Client: The target is a tail fiber assembly protein from the Pseudomonas fluorescens group. What is the site like?

Consultant: It combines a helix bearing small hydrophobic and acidic side chains, a proline-rich loop containing an arginine, and nearby strands and loops.

Client: Here is the target: MNVYYYLEENSGWYSDEFHGPRFIEGKPNPDTLIPLAAVEVTAADYERLKSLPTEGDENGYPVVAPPRTPTLEELLVVARAERDRLLVYATLRINPLQYAADVDEASEEDLALLKLWKKYSVAVSKTETKPGWPEAPQWPIPPVAIE

And the starting antibody Fv: VH: DVQLQESGPSLVKPSQTLSLTCSVTGDSISSGRWSWIRKFPGNRLEYMGYVGLGSKKYYNPSLKSRISITRDTSKNQYYLDLNSVTTEDTATYYCANGDLEYWGQGTLVTVSA VL: DIVLTQSPATLSVTPGNSVSLSCRASQSVQFFLHWYQQKSHESPRLLIKFAFVLESGIPSRFSGSGSGTDFTLSINSVETEDFGMYFCQQDYLFPYTFGGGTKLEIK

This is the structural model for those sequences.
């Protein structure tokens, strides 16, 4: 039976069949290419893990490399970019309504919507002070769905 | 501000080791992650791996332990070694920082007898 | 490995018109999807990080949207310097992967 090994240093796989066994008839094999630090793994683990990205656990045994977890800095970059995107959109909705009001061409519905968009803009700007920032920001609901 | 430059041979024979150097200016390679990427004929890009903090290394499993990425902080350089190359390793090789924000200009390596 | 499928493979457009490029991931990459431009004889250039965050120095006519598995790069009013290859890239799960690319060319 072929014996399999894992080296955490390079996330590499080795085996008796391809790299020469560590021992031949109980005696050390000086020609083996299996690194001394490589750990023996079961054939089942080799078959399961050989085509997956791996890293070593605390004892050098292979485990699937975990998905990336965002850092605090990355979460802040994304949260601030979303905040700014929402503020820009709100400003685009506010400006025509405000101008209509300024020139006495706003309907009662325009004035009501203007107030709702202004309240939305203020709420967006304050999201960073609410629970969940920056990992799960509590974005306010806009007056009209954002496209 | 950060600049990366690949150097090495443009022609390598099958079964030999492909060895490339990335020289970095404007940042220290003693921190962060430092990557190698290659682009095959036909516009296919492959992330090869990186070397990072504590000399941690992550290599694409597709390279089957043929790859080694090392660094020399005193020269501010890091290196790619790809063993036992075949014609299928013909590609343009790029070095890049860990976030793939800054790239070298790329170097074409042809593997041919 | 996470497969990124870009469509269309080639997109012909007259300068001044707007376009959208699609990238679909074989499984969720959350927001860890990035867009690159590569012109002939140049290195890839980062345009958009984290699906929608515009990289510094990139014109505002570029924008990104999407999350999870379906992502879009949009270019409003295409300019002649925008022609070239566009790649999406994920760094959620190792090994990191690139899409097959979309070629943006003049109509």
């Amino acid at each position: 039976m072929n014996v399999y090994y894992y080296l955490e240093e390079n996330s590499g796989w080795y085996s008796d069949e391809f790299h020469g066994p560590r021992f031949i008839e109980g005696k050390p094999n000086p020609d083996t290419l299996i690194p001394l630090a490589a750990v023996e793994v079961t054939a089942a683990d080799y078959e399961r893990l050989k085509s997956l990205p791996t890293e070593g656990d605390e004892n050098g045994y292979p485990v699937v490399a975990p998905p990336r977890t965002p850092t605090l800095e990355e979460l802040l970059v994304v949260a601030r970019a979303e905040r700014d995107r929402l503020l820009v959109y709100a400003t685009l909705r506010i400006n025509p309504l405000q101008y209509a009001a300024d020139v006495d061409e706003a309907s009662e519905e325009d004035l009501a919507l203007l107030k709702l968009w202004k309240k939305y803009s203020v709420a967006v700007s304050k999201t960073e002070t609410k629970p969940g920032w920056p990992e799960a920001p509590q974005w306010p609901i806009p007056p009209v769905a954002i496209e | 501000d950060v600049q990366l430059q690949e150097s090495g041979p443009s022609l390598v024979k099958p079964s030999q080791t492909l060895s490339l150097t990335c020289s970095v200016t404007g940042d220290s390679i003693s921190s962060g992650r430092w990557s190698w990427i290659r682009k095959f004929p036909g516009n296919r890009l492959e992330y090869m791996g990186y070397v990072g903090l504590g000399s941690k290394k992550y290599y694409n499993p597709s390279l089957k332990s043929r790859i080694s990425i090392t660094r020399d902080t005193s020269k501010n350089q890091y290196y790619l070694d790809l063993n036992s190359v075949t014609t299928e390793d013909t590609a343009t090789y790029y070095c890049a920082n860990g976030d793939l924000e800054y790239w070298g200009q790329g170097t074409l390596v042809t593997v041919s007898a | 490995d996470i497969v990124l499928t870009q469509s269309p493979a080639t997109l012909s457009v007259t300068p001044g018109n707007s376009v959208s490029l699609s990238c679909r991931a074989s499984q969720s990459v959350q927001f860890f999807l990035h867009w690159y431009q590569q012109k002939s004889h140049e290195s890839p250039r980062l345009l958009i990080k984290f699906a929608f965050v515009l990289e510094s120095g990139i014109p505002s006519r570029f924008s990104g949207s999407g999350s999870g598995t379906d992502f879009t790069l949009s270019i409003n009013s295409v300019e002649t310097e925008d022609f070239g290859m566009y790649f999406c890239q994920q760094d959620y799960l190792f090994p990191y992967t690139f899409g097959g690319g979309t070629k943006l060319e003049i109509k």

Consultant: Numbering is sequential along each chain; binder residues carry VH or VL, and the rest are the target's. Every structure and effect on binding here comes from computation rather than measurement.

Client: VL Lys49, in the framework, grazes target Val77. What does VL Lys49Ile do?

Consultant: Predicted binding is about unchanged, so the start remains the incumbent, our best so far. Isoleucine makes no lasting contact, suggesting a peripheral position.

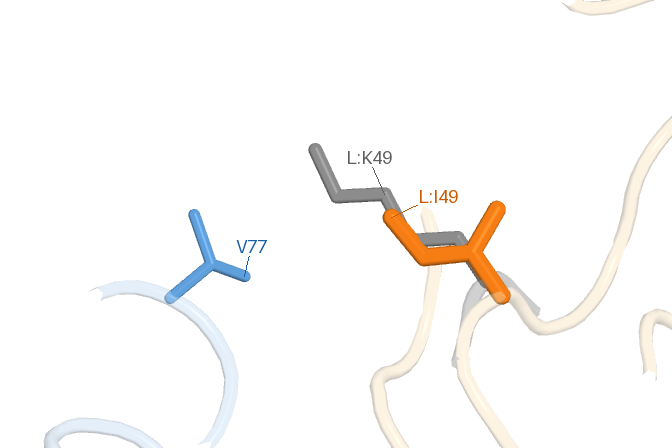
VL Lys49Ile is shown by target Val77, with the old side chain gray, the new orange and the target blue. The close-ups each come from a single predicted structure, whose polar contacts are dashed; a bond that most other predictions lack is treated as absent in the text.

Client: What about VL Val53Tyr with VL Phe94His? The originals rest against Ala81 and Pro53, respectively.

Consultant: The pair scores far below the incumbent. No reliable pose emerges, and neither edit can be singled out.

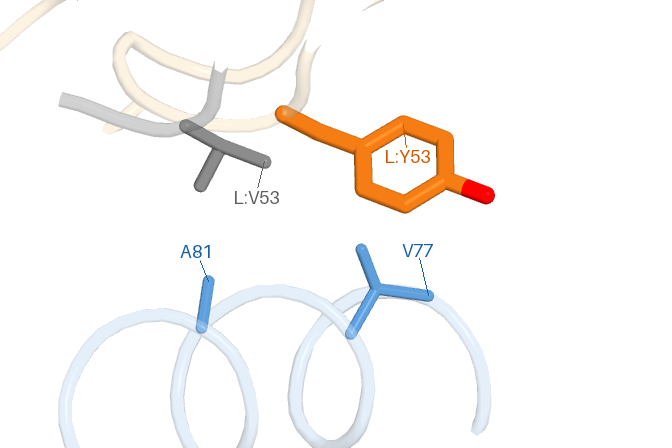
VL Val53Tyr appears with target Val77 and Ala81.

Client: And VL Val53Asp alone, replacing that valine against Ala81?

Consultant: Predicted affinity falls sharply, and the model cannot place the antibody confidently. A charge is probably costly to bury against this hydrophobic part of the helix.

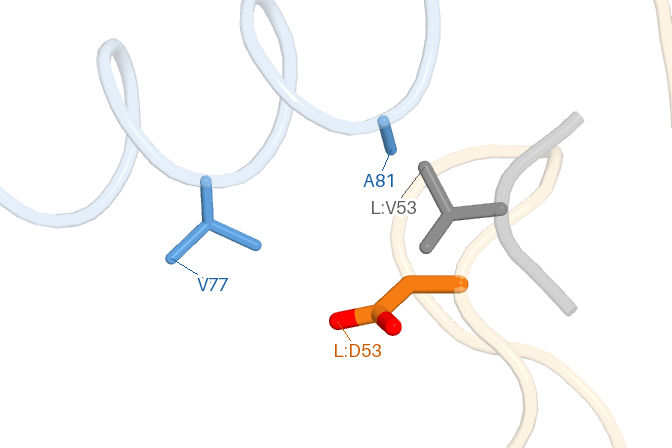
VL Val53Asp appears with target Val77 and Ala81.

Client: In CDR-H2, VH Tyr59 leans on Asn10. How does VH Tyr59Arg fare?

Consultant: It scores about level, and the incumbent stays. Arginine only brushes Asn10, so the ring's packing seems dispensable.

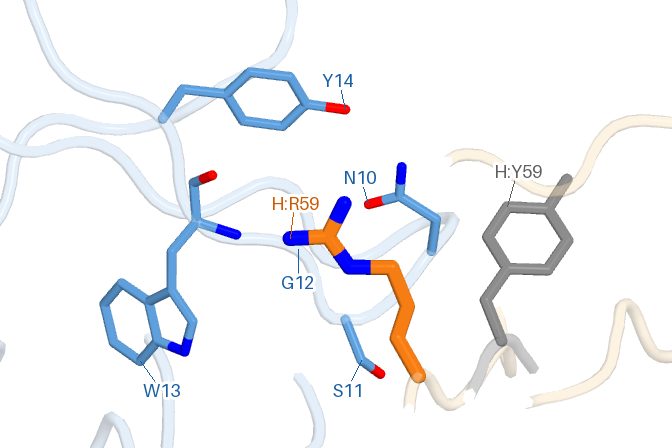
VH Tyr59Arg is shown with target Asn10 through Tyr14.

Client: Its neighbour VH Tyr58 hydrogen-bonds to Glu55. What happens with VH Tyr58Met?

Consultant: Predicted binding is stronger, and this variant becomes the incumbent. Methionine lightly touches Ser11, Thr54 and Ala65. Meanwhile VH Lys56 gains a salt bridge with Glu55, and VH Lys57 gains a backbone hydrogen bond with Glu9 and contact with Asn10. A slimmer, flexible side chain may let the loop settle closer.

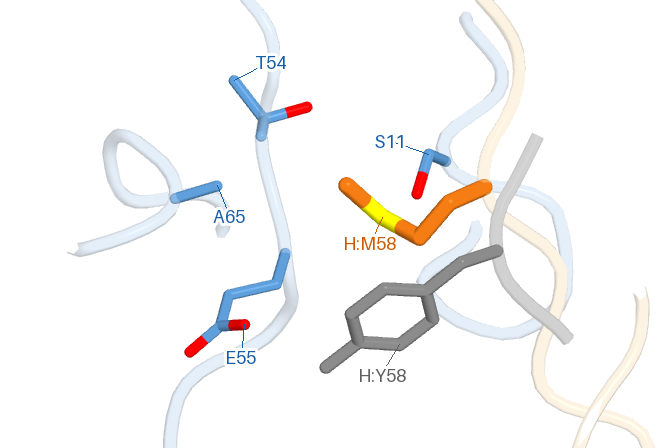
VH Tyr58Met sits among target Ser11, Thr54, Glu55 and Ala65.

Client: VH Asp99 in CDR-H3 lies near like-charged Glu74, while VL Asp91 in CDR-L3 forms a salt bridge with Arg68. What of VH Asp99Asn plus VL Asp91Ser?

Consultant: That variant comes out far behind in the prediction, without a dependable pose. Losing the salt bridge plausibly outweighs any relief of repulsion, though the edits aren't separated.

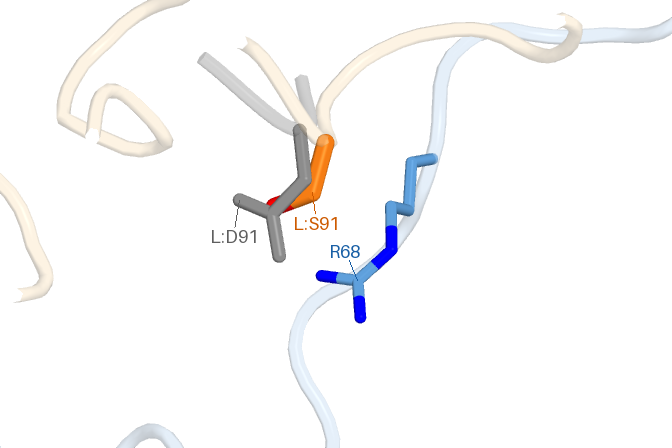
VL Asp91Ser is shown with target Arg68.

Client: In the incumbent, VL Val53 of CDR-L2 touches Val77 and Ala81. What does VL Val53Tyr do by itself?

Consultant: It is predicted to weaken binding. Tyrosine keeps Val77 but loses Ala81. Together with the aspartate result, that suggests this spot suits something small and nonpolar.

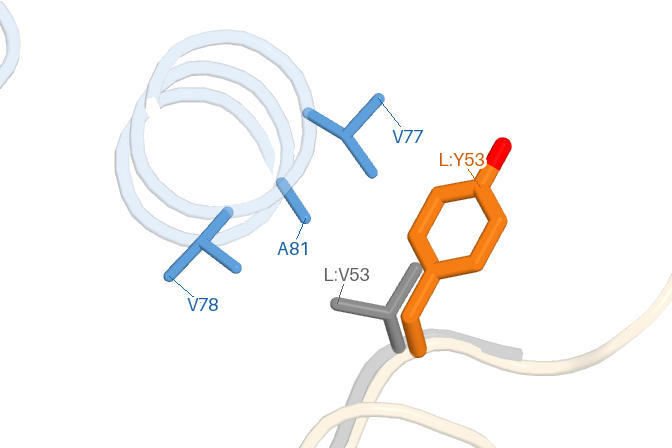
VL Val53Tyr appears with target Val77, Val78 and Ala81.

Client: Suppose VH Asp99His, near Glu74, accompanies VL Tyr92Trp. The tyrosine contacts Pro67 and shares a backbone hydrogen bond with Arg68.

Consultant: Predicted binding is much weaker. Histidine finds no stable partner, and tryptophan lies against Arg68 and Pro70 without that hydrogen bond. CDR-H2 also loses its bonds to Glu55, Glu9 and Ser11, so the whole antibody may shift; either edit could be responsible.

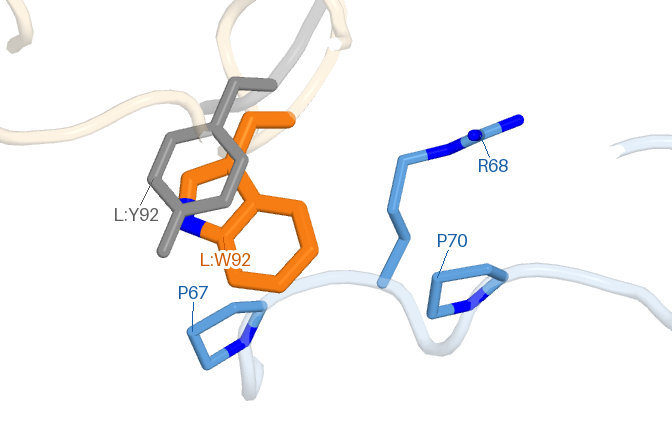
VL Tyr92Trp is drawn with target Pro67, Arg68 and Pro70.

Client: How about VH Lys57Gln with VL Phe52Ile? The lysine touches Asn10 and bonds through its backbone to Glu9 and Ser11; the phenylalanine covers Val78, Ala81 and Glu82.

Consultant: Predicted affinity rises, and both edits join the incumbent. Each new residue keeps the same partners, while VL Val53 trades Ala81 for Val78 and VL Phe50 loses Val77. Isoleucine might fit the helix more comfortably, but the contacts don't establish which edit helps.

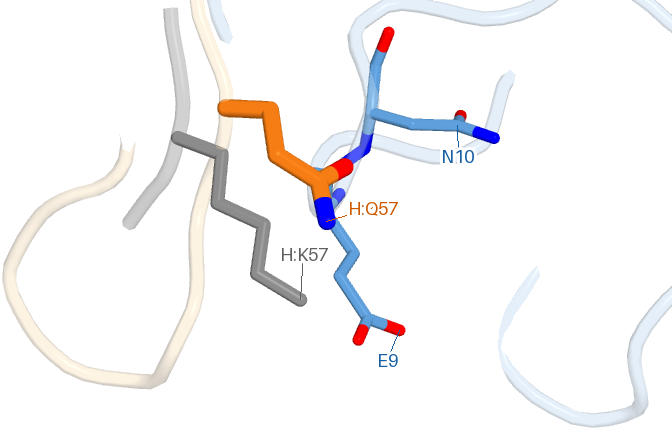
VH Lys57Gln is shown with target Glu9 and Asn10.

Client: VL Phe31 in CDR-L1 nestles against Pro70, Glu74, Leu75 and Val78, and VL Ile52 against Val78, Ala81 and Glu82. What follows from VL Phe31Thr plus VL Ile52Asp?

Consultant: The variant scores far below the incumbent, with no trustworthy pose. It probably suffers from losing hydrophobic cover, placing an acid near Glu82, or both.

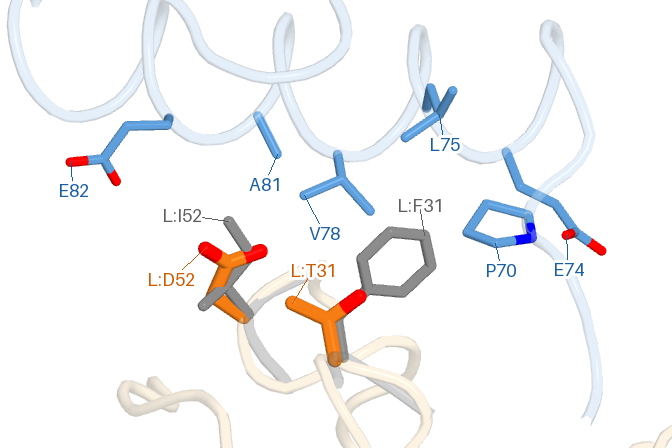
VL Phe31Thr and VL Ile52Asp are overlaid on the earlier pose, with target Pro70, Glu74, Leu75, Val78, Ala81 and Glu82.

Client: VH Ser55 skims Glu9. What if VH Ser55Tyr comes with VL Ile52Phe, restoring the ring at Val78, Ala81 and Glu82?

Consultant: They come out behind in the prediction. Both positions keep their partners, but VL Val53 exchanges Val77 and Val78 for Ala81. That fits a preference for isoleucine, although the tyrosine could also contribute.

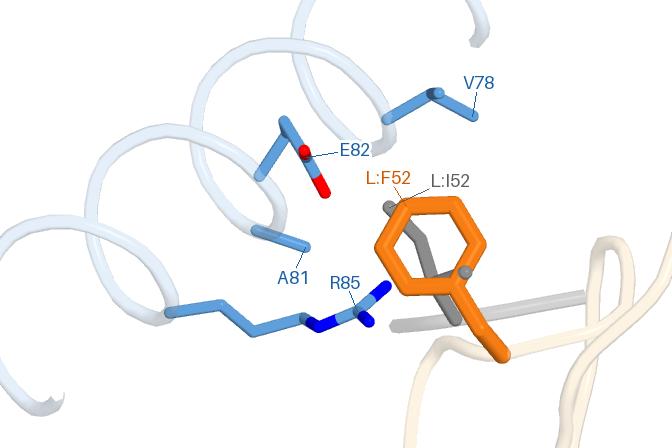
VL Ile52Phe appears with target Val78, Ala81, Glu82 and Arg85.

Client: VL Phe32 lies on Arg68 and Pro70, and VL Phe50 on Glu74 and Val78. How do VL Phe32Met and VL Phe50Met do together?

Consultant: Predicted affinity falls. The methionines retain those partners and VL Met50 adds Val77, so the contacts alone don't explain it. Flat, rigid rings may fit better at one or both positions.

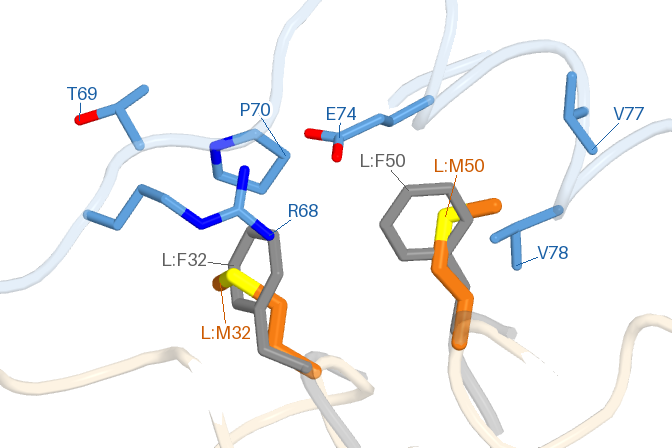
VL Phe32Met and VL Phe50Met are drawn with target Arg68, Pro70, Glu74, Val77 and Val78.

Client: And VL Phe32Asp, exchanging the ring on Arg68 and Pro70 for an acid?

Consultant: It is predicted to weaken binding greatly, and no convincing pose forms. Any attraction to arginine apparently cannot replace the ring's packing.

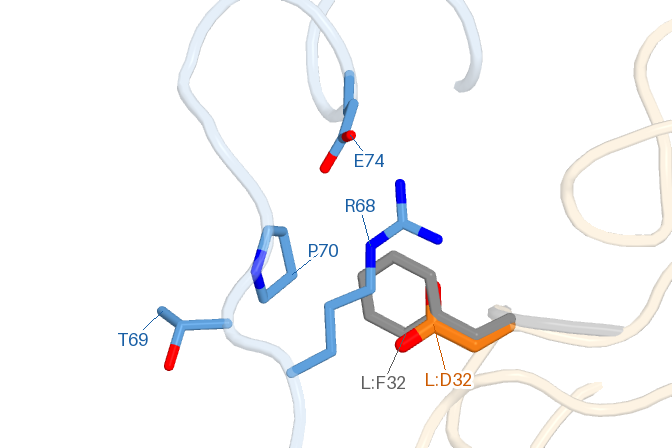
VL Phe32Asp is overlaid on the earlier pose, with target Arg68, Thr69, Pro70 and Glu74.

Client: Back at the serine skimming Glu9, what about VH Ser55Asn?

Consultant: The prediction hardly moves, and the incumbent stands. Asparagine touches Glu9 just as lightly, apparently adding little.

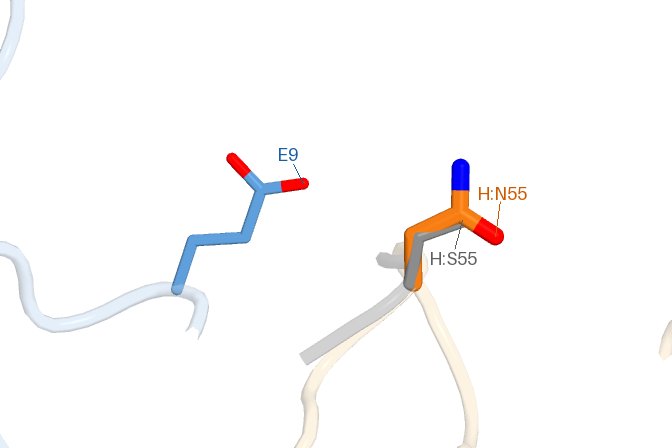
VH Ser55Asn is shown with target Glu9.

Client: VH Ser30 in CDR-H1 has no persistent target contact. What does VH Ser30Ala do?

Consultant: It scores about even and isn't carried forward. Alanine makes no steady contact either, presumably being out of reach.

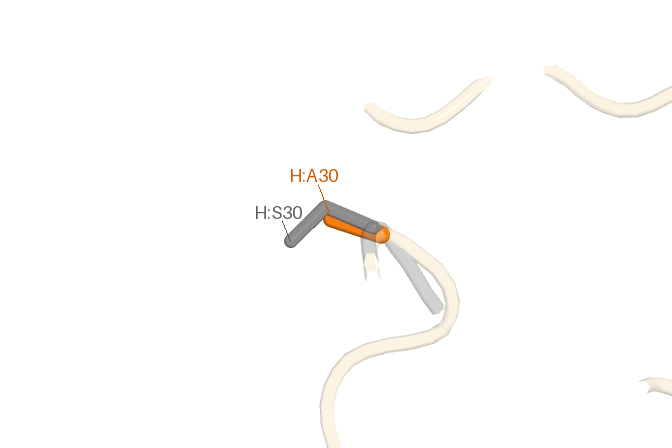
VH Ser30Ala is shown with no target residue near enough to draw.

Client: What about VL Asp91Tyr, at the salt bridge with Arg68?

Consultant: Predicted binding is weaker. Tyrosine rests against Arg68, but that seems an incomplete substitute for charge pairing.

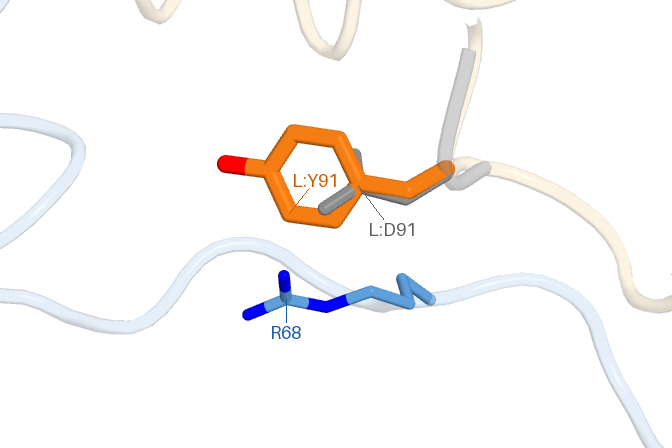
VL Asp91Tyr appears with target Arg68.

Client: Which design is best overall?

Consultant: The one carrying VH Tyr58Met, VH Lys57Gln and VL Phe52Ile. It scores far above the start, with a confidently predicted interface: VH: DVQLQESGPSLVKPSQTLSLTCSVTGDSISSGRWSWIRKFPGNRLEYMGYVGLGSKQMYNPSLKSRISITRDTSKNQYYLDLNSVTTEDTATYYCANGDLEYWGQGTLVTVSA VL: DIVLTQSPATLSVTPGNSVSLSCRASQSVQFFLHWYQQKSHESPRLLIKFAIVLESGIPSRFSGSGSGTDFTLSINSVETEDFGMYFCQQDYLFPYTFGGGTKLEIK

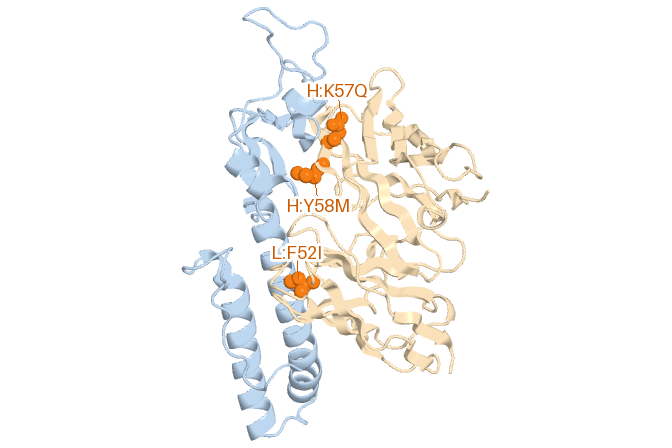
The whole complex shows the target in pale blue, the binder in pale orange and side chains changed from the start as orange spheres.

Client: So what does this target want from a binder?

Consultant: The predictions favor a hydrophobic VL surface over the helix and proline-rich loop: rings at VL Phe31, VL Phe32 and VL Phe50, and branched aliphatic side chains at VL Ile52 and VL Val53. Of these, only VL positions 32 and 53 have evidence from single edits.

They also favor an acid at VL position 91 facing Arg68, with VL Tyr92 holding that arginine's backbone. In VH, they prefer methionine to tyrosine at position 58, alongside backbone bonds from VH Gln57 to Glu9 and Ser11.

The modelled results argue against acids in the hydrophobic patch, a bulky ring at VL position 53, and giving up the salt bridge to Arg68.